# Side-chain substitutions in a nanobody against a bacterial DjlA-type co-chaperone

The target was the co-chaperone DjlA N-terminal domain-containing protein from Bacteroidota.

Target sequence: MQTKQTAHPLDKLLDTQQKKLAFFQNLILVAAADGRLDKDEGDFLVQIGQRLGLSYDDVRPIADNLSVLSFVVAADGLQRTLELQTLVQMMLQDGQIDPREYGLCLEYANRVGYNKQILDDMVTQLAGGAPDAGRNPPTVS

Starting nanobody, numbered sequentially along the chain: QVQLVESGGGLVQPGRSLRLSCAASGYPILFYTAAWYRQAPGKQRELVASIDFRRRATYADSVKGRFTISRDNGKNTVYLQMNSLKPEDTAVYYCNVGDGEYWGQGTQVTVSS

Here is the predicted structure of the unmutated complex.
């Protein structure tokens, strides 16, 4: 595992536990919106929580209090884009698109003001033009 | 990685009660459906009760009204309260999390005079 070889810009934006929890809360609310969370959605949430470094105790209050929590759209457009890109990268990490994970990404995109075309363009970009592992410069520009 | 440990089984007389516990470890079990299964000698393993992350429960017809599944996310534990036990409830009871993904080692329940 090479956790520090590629710094994701979202990690710089979500530099506190509170910001990470706010992002994860939004995802849980999307995943739970239909009242049922299947195993594939559960697995996806587990992977994302681990990616964010969130413990069981960090997340439990969100899951226990869903009925009084609200989805909060991040005001920063770059943050919204990077959050969605992170979800898409996690969905694509094993080289296949799980339909339930895609459905979560799509619902999340809709909730933050994007649409299916924006999501699909992002999927194509990240799958077909995946970040170079070789000689390209850092992606900060 | 989820590890599951059942406890609370034993030998009891008909009409009595037992409470099974399934203590889980690993993050984050709270997003999965949890269930109790049982397997009597010579029979296939069967679903007894399940509870989803919103605490909605389902039960096998043979145990409705007698058994109650619950979860305590603060203790990372799933329970099966078994009332009015009958000899036909005799089985090894297994905790399951993740729609068959994770299983405990089982705890024996014997209901006999």
């Amino acid at each position: 595992m090479q956790t520090k070889q590629t710094a994701h810009p979202l990690d710089k934006l979500l530099d506190t536990q509170q910001k990470k929890l706010a992002f994860f809360q939004n995802l849980i609310l999307v995943a739970a919106a239909d009242g049922r969370l299947d195993k594939d959605e559960g697995d996806f949430l587990v992977q994302i929580g681990q990616r964010l470094g969130l413990s069981y105790d960090d997340v439990r209050p969100i899951a226990d209090n869903l009925s009084v929590l609200s989805f909060v759209v991040a005001a920063d457009g770059l943050q919204r884009t990077l959050e969605l890109q992170t979800l898409v990268q996690m969905m694509l990490q094993d080289g296949q698109i799980d339909p339930r994970e895609y459905g979560l990404c799509l619902e999340y995109a809709n909730r933050v003001g994007y649409n299916k075309q924006i999501l699909d363009d992002m999927v194509t970009q990240l799958a077909g033009g995946a970040p170079d592992a070789g000689r390209n410069p850092p992606t900060v520009s | 990685q989820v590890q599951l440990v059942e406890s609370g089984g034993g030998l009891v007389q008909p009409g009595r009660s037992l409470r099974l516990s399934c203590a889980a470890s690993g993050y984050p079990i709270l997003f999965y459906t949890a269930a109790w299964y049982r397997q009597a000698p010579g029979k296939q393993r069967e679903l007894v009760a399940s509870i989803d992350f919103r605490r909605r429960a389902t039960y096998a017809d043979s145990v409705k009204g007698r058994f109650t599944i619950s979860r305590d996310n603060g203790k990372n534990t799933v329970y099966l309260q078994m009332n009015s036990l009958k000899p036909e409830d005799t089985a090894v009871y297994y905790c399951n999390v993740g729609d068959g993904e994770y299983w405990g080692q089982g705890t024996q329940v014997t209901v006999s005079s």

Every structure and every outcome below was computed; none was measured in an assay.

## The hydrophobic residues of CDR1

The first candidate carried two substitutions in CDR1, L30F and F31L. It ranked lower than the parent, which at this stage was the starting design. In the parent, Leu30 lay against the target's Tyr56 and Ala63, and Phe31 sat among the target's Phe24, Ile28, Leu37, Leu45 and Val59. Neither new side chain could be placed reliably. Leucine is smaller than phenylalanine and has no ring, so it may have filled the space among those target residues less well. The parent was kept.

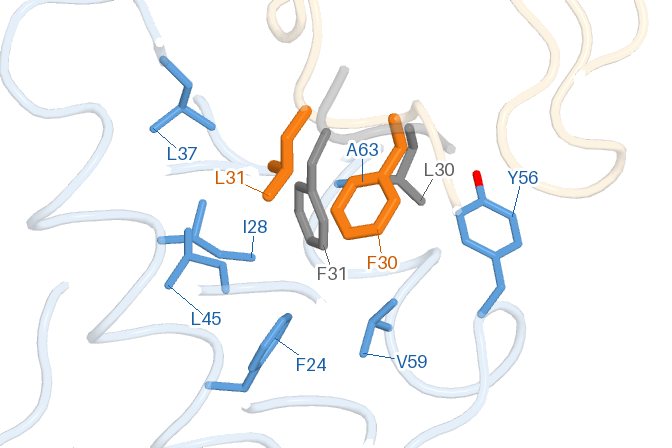
Close-up of L30F and F31L with the old side chains in gray, the new ones in orange and the target's residues, including Phe24, Leu37, Tyr56 and Ala63, in blue. These views use one predicted model apiece and draw its polar contacts as dashes; the text goes by what most predictions agree on, which may be fewer bonds.

Y27F and F31E came next, again in CDR1. This candidate was predicted to bind more weakly than the parent, which stayed in place. Tyr27 had rested on the target's Gln50, while Phe31 occupied its hydrophobic surroundings. The model gave no trustworthy position for either replacement. A likely reason is charge: glutamate at 31 would bring a negative group among nonpolar target side chains.

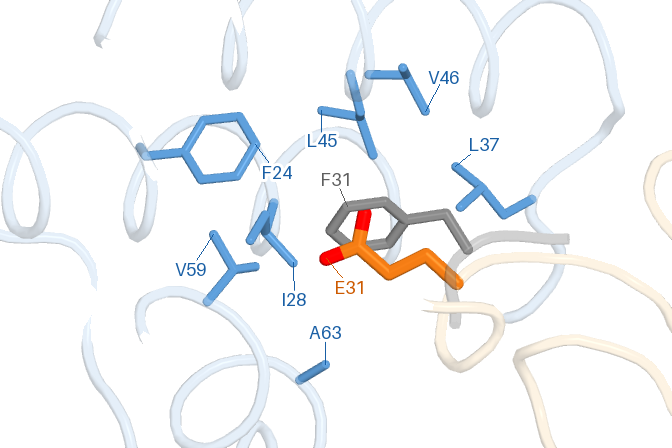
Close-up of F31E, laid onto the earlier design's pose, with the target's Phe24, Ile28, Leu37, Leu45 and Val59.

## CDR1 together with CDR2

The third candidate combined I29V and L30Y in CDR1 with F53P in CDR2. The set was predicted to be harmful, and the parent was retained. Ile29 had made no lasting contact with the target, whereas Leu30 touched Tyr56 and Ala63, and Phe53 lay against the target's Ala32, Arg36, Leu37 and Leu66. The variants' contacts could not be determined with confidence. Proline lacks the aromatic ring of Phe53, which may have cost contact area, though the three effects cannot be separated.

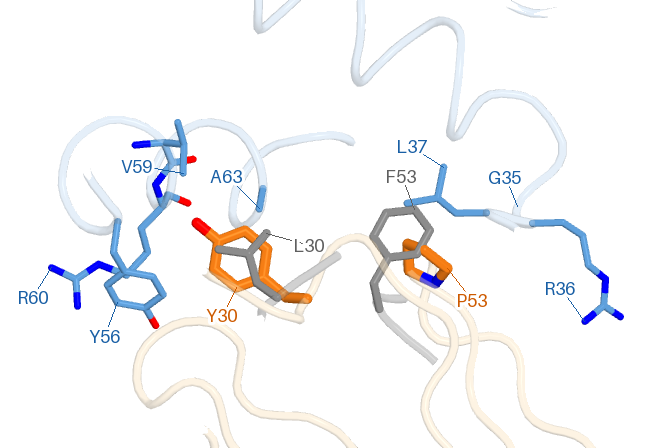
Close-up of L30Y and F53P with the target's Arg36, Leu37, Tyr56 and Ala63.

F31H in CDR1 was then paired with R54T in CDR2. The result was a poorer predicted binder than the parent, which was carried on unchanged. Phe31 had its five nonpolar neighbors on the target; Arg54 touched only the target's Gly35. The variant's interface was left unresolved. Histidine is aromatic but more polar than phenylalanine, which probably suited those neighbors less. The share due to threonine is unknown.

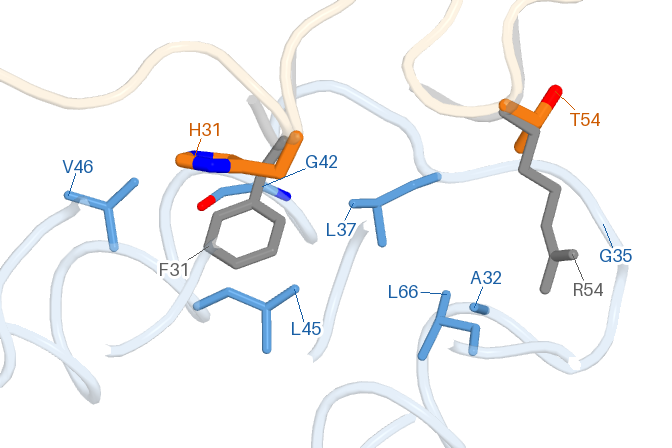
Close-up of F31H and R54T, laid onto the earlier design's pose, with the target's Gly35, Leu37, Leu45 and Val46.

Y27H and L30I returned to CDR1 alone. The pair ranked lower, so the parent did not change. Before substitution, Tyr27 lay on the target's Gln50 and Leu30 on Tyr56 and Ala63; afterwards, neither position was modelled dependably. Isoleucine is as hydrophobic as leucine but differently branched, so shape, rather than polarity, may have mattered at position 30. Histidine's part could not be separated from it.

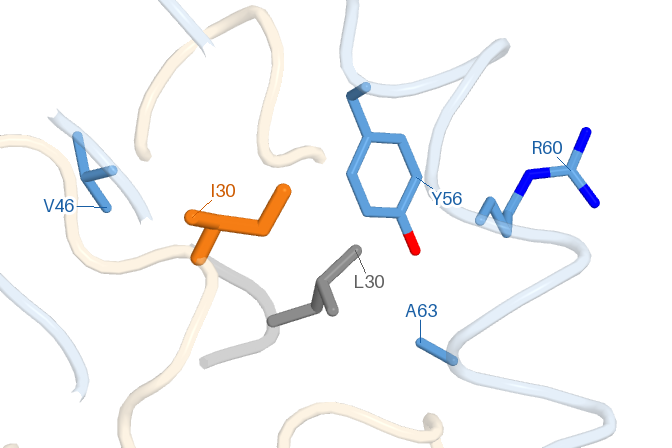
Close-up of L30I with the target's Val46, Tyr56, Arg60 and Ala63.

In the sixth candidate, F31W altered CDR1 and F53Y altered CDR2. Together they were predicted to be deleterious, and the parent remained the same. Both original phenylalanines faced largely nonpolar parts of the target: Phe31 between Phe24, Ile28, Leu37, Leu45 and Val59, and Phe53 beside Ala32, Arg36, Leu37 and Leu66. No firm contacts emerged for the new residues. Tryptophan is bulkier than phenylalanine and may have been too large for the space at 31.

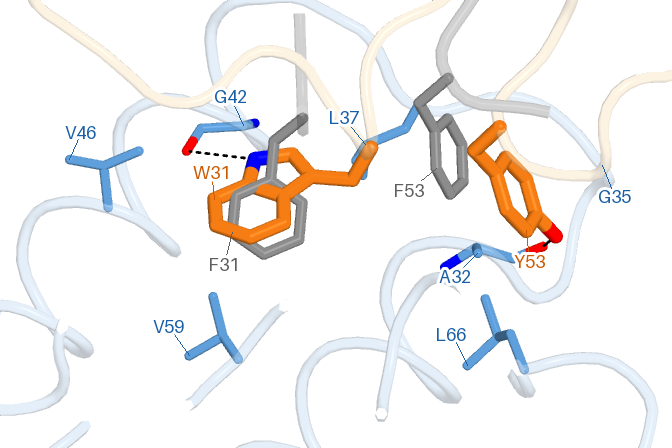
Close-up of F31W and F53Y with the target's Ala32, Leu37, Val59 and Leu66.

## CDR1 and the tip of CDR3

P28F in CDR1 was joined by D99W in CDR3. This candidate ranked higher than the parent and replaced it. Pro28 had touched only the target's Tyr56, while Phe28 reached Phe24, Val46, Gly49, Gln50 and Val59. At position 99, aspartate had met the target's Lys39, and tryptophan met both Asp38 and Lys39. Nearby, the Tyr27 side chain gained a hydrogen bond to the backbone of Gln50, and Leu30 gained contact with Val59. The larger hydrophobic surface of Phe28 plausibly helped, but the two substitutions were not tested apart.

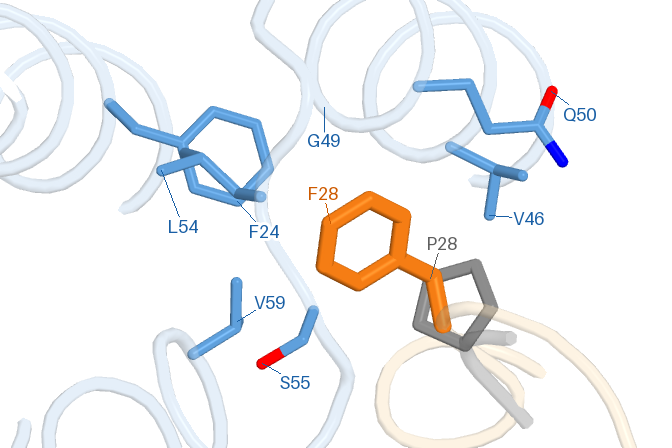
Close-up of P28F with the target's Phe24, Val46, Gly49, Gln50 and Val59.

## The arginines of CDR2

R55Y and R56Q replaced two neighboring arginines in CDR2. The candidate ranked far lower than the new parent, which was kept. Arg55 had formed a salt bridge with the target's Asp64, and the Arg56 side chain had hydrogen-bonded to the backbone of Gly35. What the tyrosine and glutamine did instead was not resolved. Neither carries a positive charge, so losing the attraction to Asp64 is a reasonable explanation for at least part of the drop.

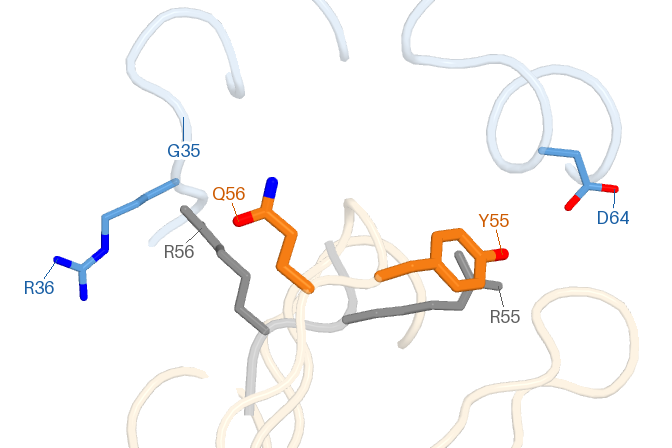
Close-up of R55Y and R56Q with the target's Gly35, Arg36 and Asp64.

## CDR1 from Tyr27 to Tyr32

Three CDR1 substitutions were made at once: F28P, which restored the starting residue, F31Y and Y32K. The combination was predicted to bind much more weakly, and the parent stood. Phe28 and Phe31 had both been lying against hydrophobic target residues, Phe31 now touching Ala63 as well. Tyr32 had contacted the target's Gly42 and Val46 and hydrogen-bonded to Asp43. None of the replacements could be located confidently. The proline probably gave up hydrophobic surface, but the size of the loss cannot be assigned to one position.

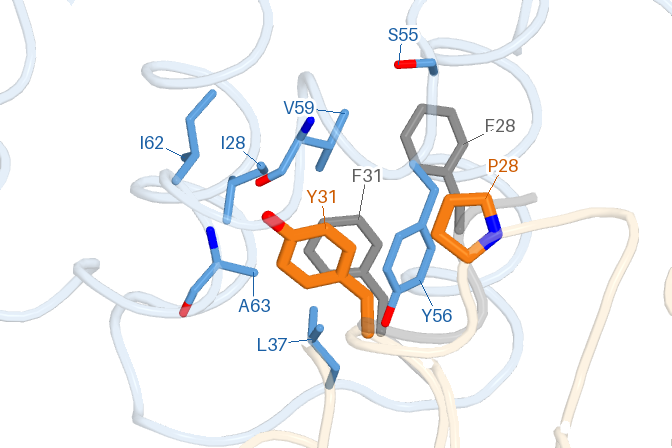
Close-up of F28P and F31Y, laid onto the earlier design's pose, with the target's Ile28, Leu37, Tyr56 and Val59.

Y27F and Y32R followed. They made a far poorer predicted binder, leaving the parent as it was. In that parent, Tyr27 lay against the target's Val46, Gly49, Gln50, Leu54 and Ser55, and its side chain hydrogen-bonded to the backbone of Gly49, Gln50 and Leu54. Tyr32 contacted Gly42 and Val46 and hydrogen-bonded to Asp43. The new contacts were too uncertain to describe. Phenylalanine has no hydroxyl group, so it could not have kept the hydrogen bonds of Tyr27; how much arginine added to the loss is unclear.

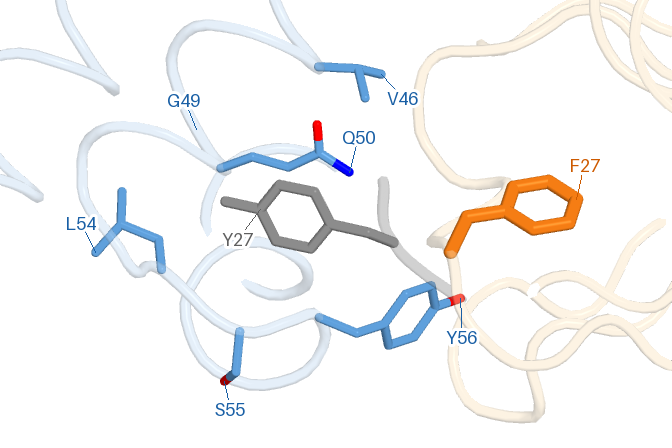
Close-up of Y27F, laid onto the earlier design's pose, with the target's Gly49, Gln50, Leu54 and Ser55.

I29M and L30P were tried side by side. The candidate ranked lower, and the parent was not replaced. Ile29 had only grazed the target's Tyr56, and Met29 gained contact with Val46. Leu30, however, had touched Tyr56, Val59, Arg60 and Ala63, of which Pro30 kept only Tyr56. Tyr27 also lost its contact with Gly49 and its hydrogen bond to the Gln50 backbone, and Tyr32 lost Val46. Proline's smaller side chain offers a plausible reason for the shorter contact list at position 30.

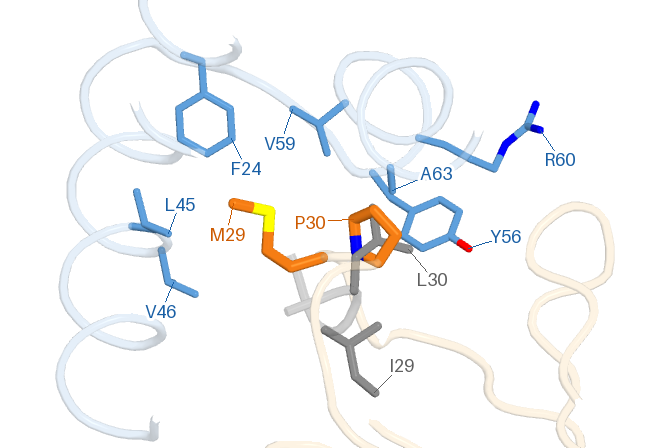
Close-up of I29M and L30P with the target's Val46, Tyr56, Val59, Arg60 and Ala63.

## CDR2 and the tip of CDR3

This candidate combined R54F in CDR2 with G98A and W99D in CDR3, the last restoring the starting aspartate. It was predicted to bind more tightly than the parent and took its place. Arg54 had hardly met the target's Gly35, whereas Phe54 covered Ala32, Gly35 and Arg36. Phe53 gave up those same three residues and gained Ala63. Ala98 made fuller contact with Lys39 than glycine had, while Asp99 had less contact there than Trp99 and lost Asp38. The added aromatic surface at 54 may have contributed, though three substitutions share the result.

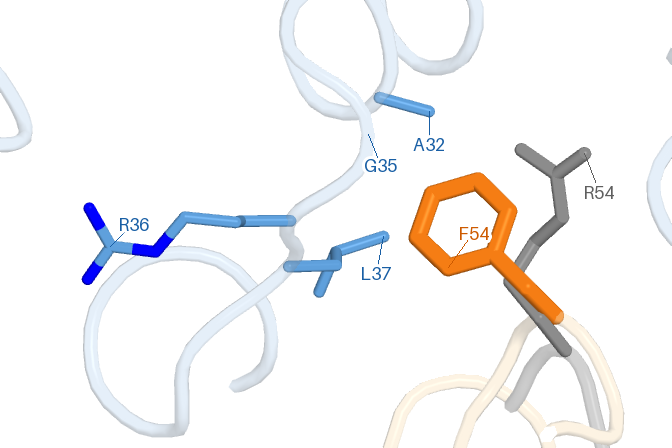
Close-up of R54F with the target's Ala32, Gly35, Arg36 and Leu37.

## CDR1 beside the other loops

Y27I and Y32L exchanged two CDR1 tyrosines for aliphatic residues. The change was predicted to be strongly harmful, so the parent continued. Tyr27 had contacted the target's Gln50; Ile27 merely brushed Val46. Tyr32 had touched Lys39, Gly42, Asp43 and Val46 and hydrogen-bonded to Asp43, while Leu32 kept only Gly42 and Val46. Leucine cannot hydrogen-bond through its side chain, which fits the lost link to Asp43. The two positions cannot be weighed separately.

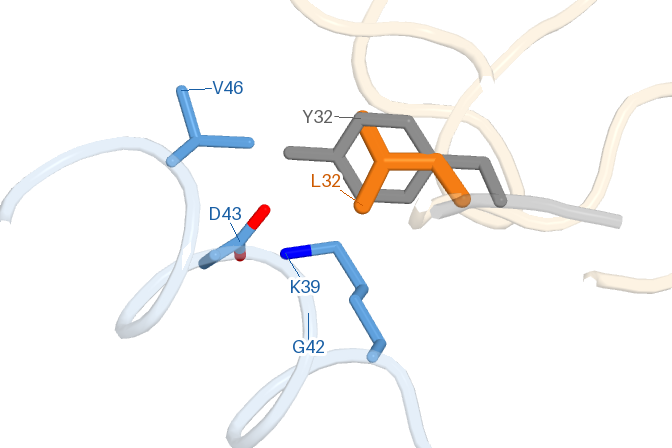
Close-up of Y32L with the target's Lys39, Gly42, Asp43 and Val46.

F28P in CDR1 was next combined with F54L in CDR2. This candidate ranked far lower, and the parent was retained. Phe28 had lain on the target's Val46, Gly49, Leu54 and Val59, but Pro28 touched only Tyr56. Leu54 kept Gly35 and lost Ala32 and Arg36, although Phe53 regained Ala32. The binder's Glu101 also moved away from the like-charged Asp43, without rescuing the prediction. Both replacements were smaller and lacked a ring, consistent with the reduced contact.

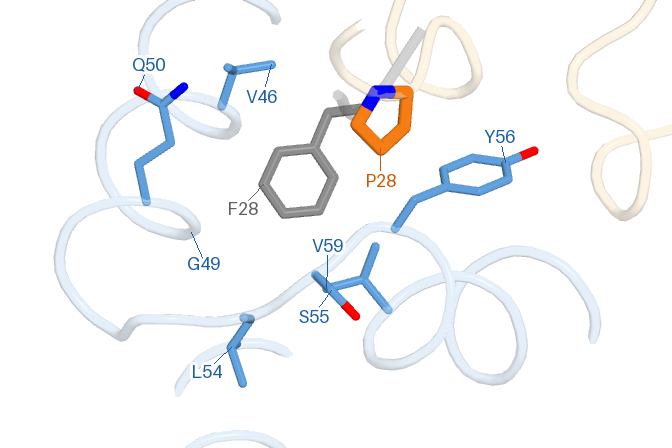
Close-up of F28P with the target's Val46, Gly49, Leu54, Tyr56 and Val59.

F28Y in CDR1 was paired with A98G in CDR3. The pair was predicted to be neutral, and the parent was left in place. Tyr28 kept Val46, Gly49 and Val59, added Ser55 and Tyr56, and exchanged its packing against Leu54 for a side-chain hydrogen bond to that residue's backbone. Gly98 had only marginal contact with Lys39, where Ala98 had touched it more fully. Tyrosine retains the aromatic ring, which may explain why position 28 tolerated it.

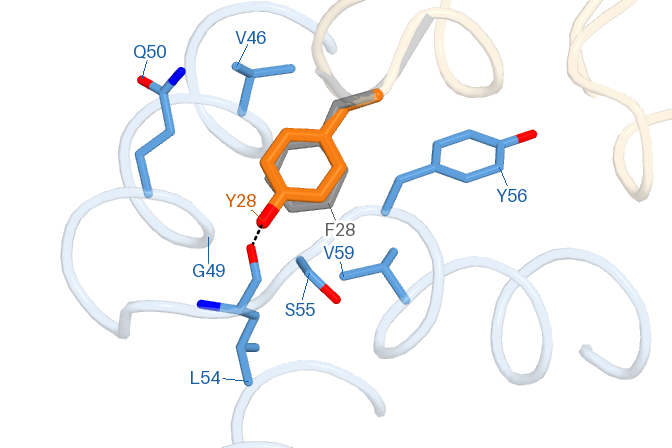
Close-up of F28Y with the target's Val46, Gly49, Leu54, Ser55 and Tyr56.

F28L and Y32H were then introduced together in CDR1. The candidate ranked higher and became the parent. Leu28 held no lasting contact, although Phe28 had touched Val46, Gly49, Leu54 and Val59. His32 kept Lys39, Gly42 and Asp43, lost Val46, and hydrogen-bonded to the backbone of Asp43 as well as to its side chain. Phe31 gained Gly42. These contacts do not clearly account for the improvement, least of all at position 28, and the two substitutions were not separated.

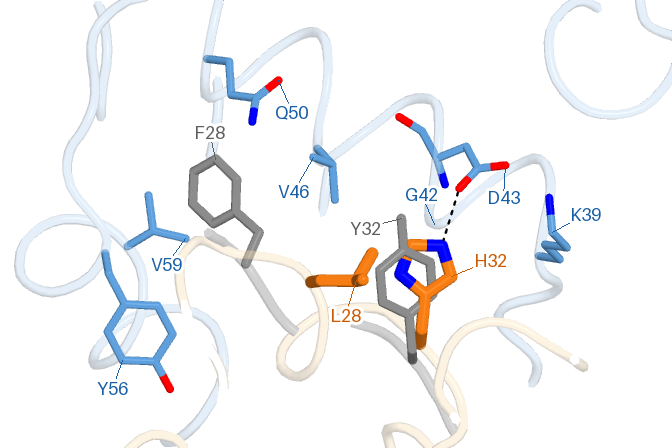
Close-up of F28L and Y32H with the target's Lys39, Gly42, Asp43, Val46 and Val59.

## CDR1 and Arg56

H32Y, a return to the earlier tyrosine, was combined with R56T in CDR2. The candidate ranked level with the parent, which was kept. Tyr32 regained Val46 and still hydrogen-bonded to Asp43, but lost the bond to its backbone. Thr56 made no stable contact, so the Arg56 hydrogen bond to Gly35 disappeared. Leu28 gained Val46, Tyr56 and Val59, while Tyr27 lost Tyr56 and Val59, and Leu30 lost Val59. These gains and losses may have offset one another.

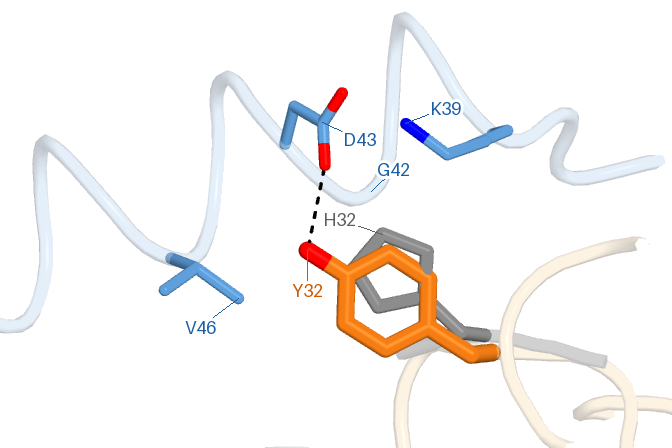
Close-up of H32Y with the target's Lys39, Gly42, Asp43 and Val46.

F31Y in CDR1 accompanied R56P in CDR2. This was a far poorer predicted binder than the parent, which was not displaced. Phe31 had been surrounded by the target's Phe24, Ile28, Leu37, Gly42, Leu45, Val46 and Val59, and Arg56 had hydrogen-bonded to the Gly35 backbone. The variant could not be modelled with assurance. Tyrosine's added hydroxyl may have fitted poorly in such nonpolar surroundings, although proline may also have contributed.

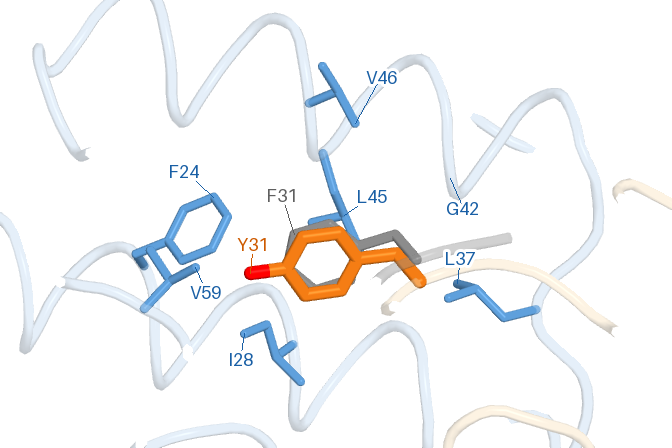
Close-up of F31Y with the target's Phe24, Ile28, Leu37, Leu45 and Val59.

The best design overall was therefore the parent carrying Leu28, His32, Phe54 and Ala98, which ranked far above the starting design.

Final nanobody sequence: QVQLVESGGGLVQPGRSLRLSCAASGYLILFHTAAWYRQAPGKQRELVASIDFFRRATYADSVKGRFTISRDNGKNTVYLQMNSLKPEDTAVYYCNVADGEYWGQGTQVTVSS

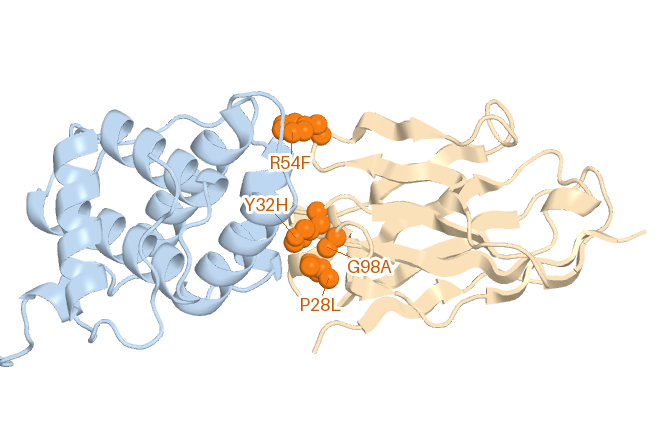
The whole final complex, with the target in pale blue, the binder in pale orange and the side chains that differ from the start as orange spheres.

## What this target wants from a binder

The predictions favored phenylalanine at position 31, facing the target's nonpolar cluster from Phe24 to Val59. Leucine, glutamate, histidine, tryptophan and tyrosine there all appeared in lower-ranked candidates, always with other substitutions. Leucine at 30 and phenylalanine at 53 were likewise never improved upon. Tyrosine at 27 was also favored: phenylalanine, histidine and isoleucine all accompanied losses.

At position 32, the predictions favored a ring able to hydrogen-bond to Asp43. Histidine and tyrosine both served, while lysine, arginine and leucine occurred in much weaker predicted binders. Position 28 accepted phenylalanine, tyrosine or leucine, and proline is best avoided, but why leucine did well remains unexplained.

In CDR2, phenylalanine at 54 was favored over arginine, threonine or leucine, with the caution that it was never tested alone. Arg55 is worth keeping for its salt bridge with Asp64. Arg56 looked less critical, since threonine was tolerated alongside H32Y, although glutamine and proline occurred in far weaker combinations. In CDR3, small residues at 98 and aspartate at 99 sufficed beside Lys39, where Glu101 supplied a salt bridge. Overall, the predictions favored a snug hydrophobic center with well-placed polar and charged contacts around it, and disfavored charge or misfitting bulk in that center.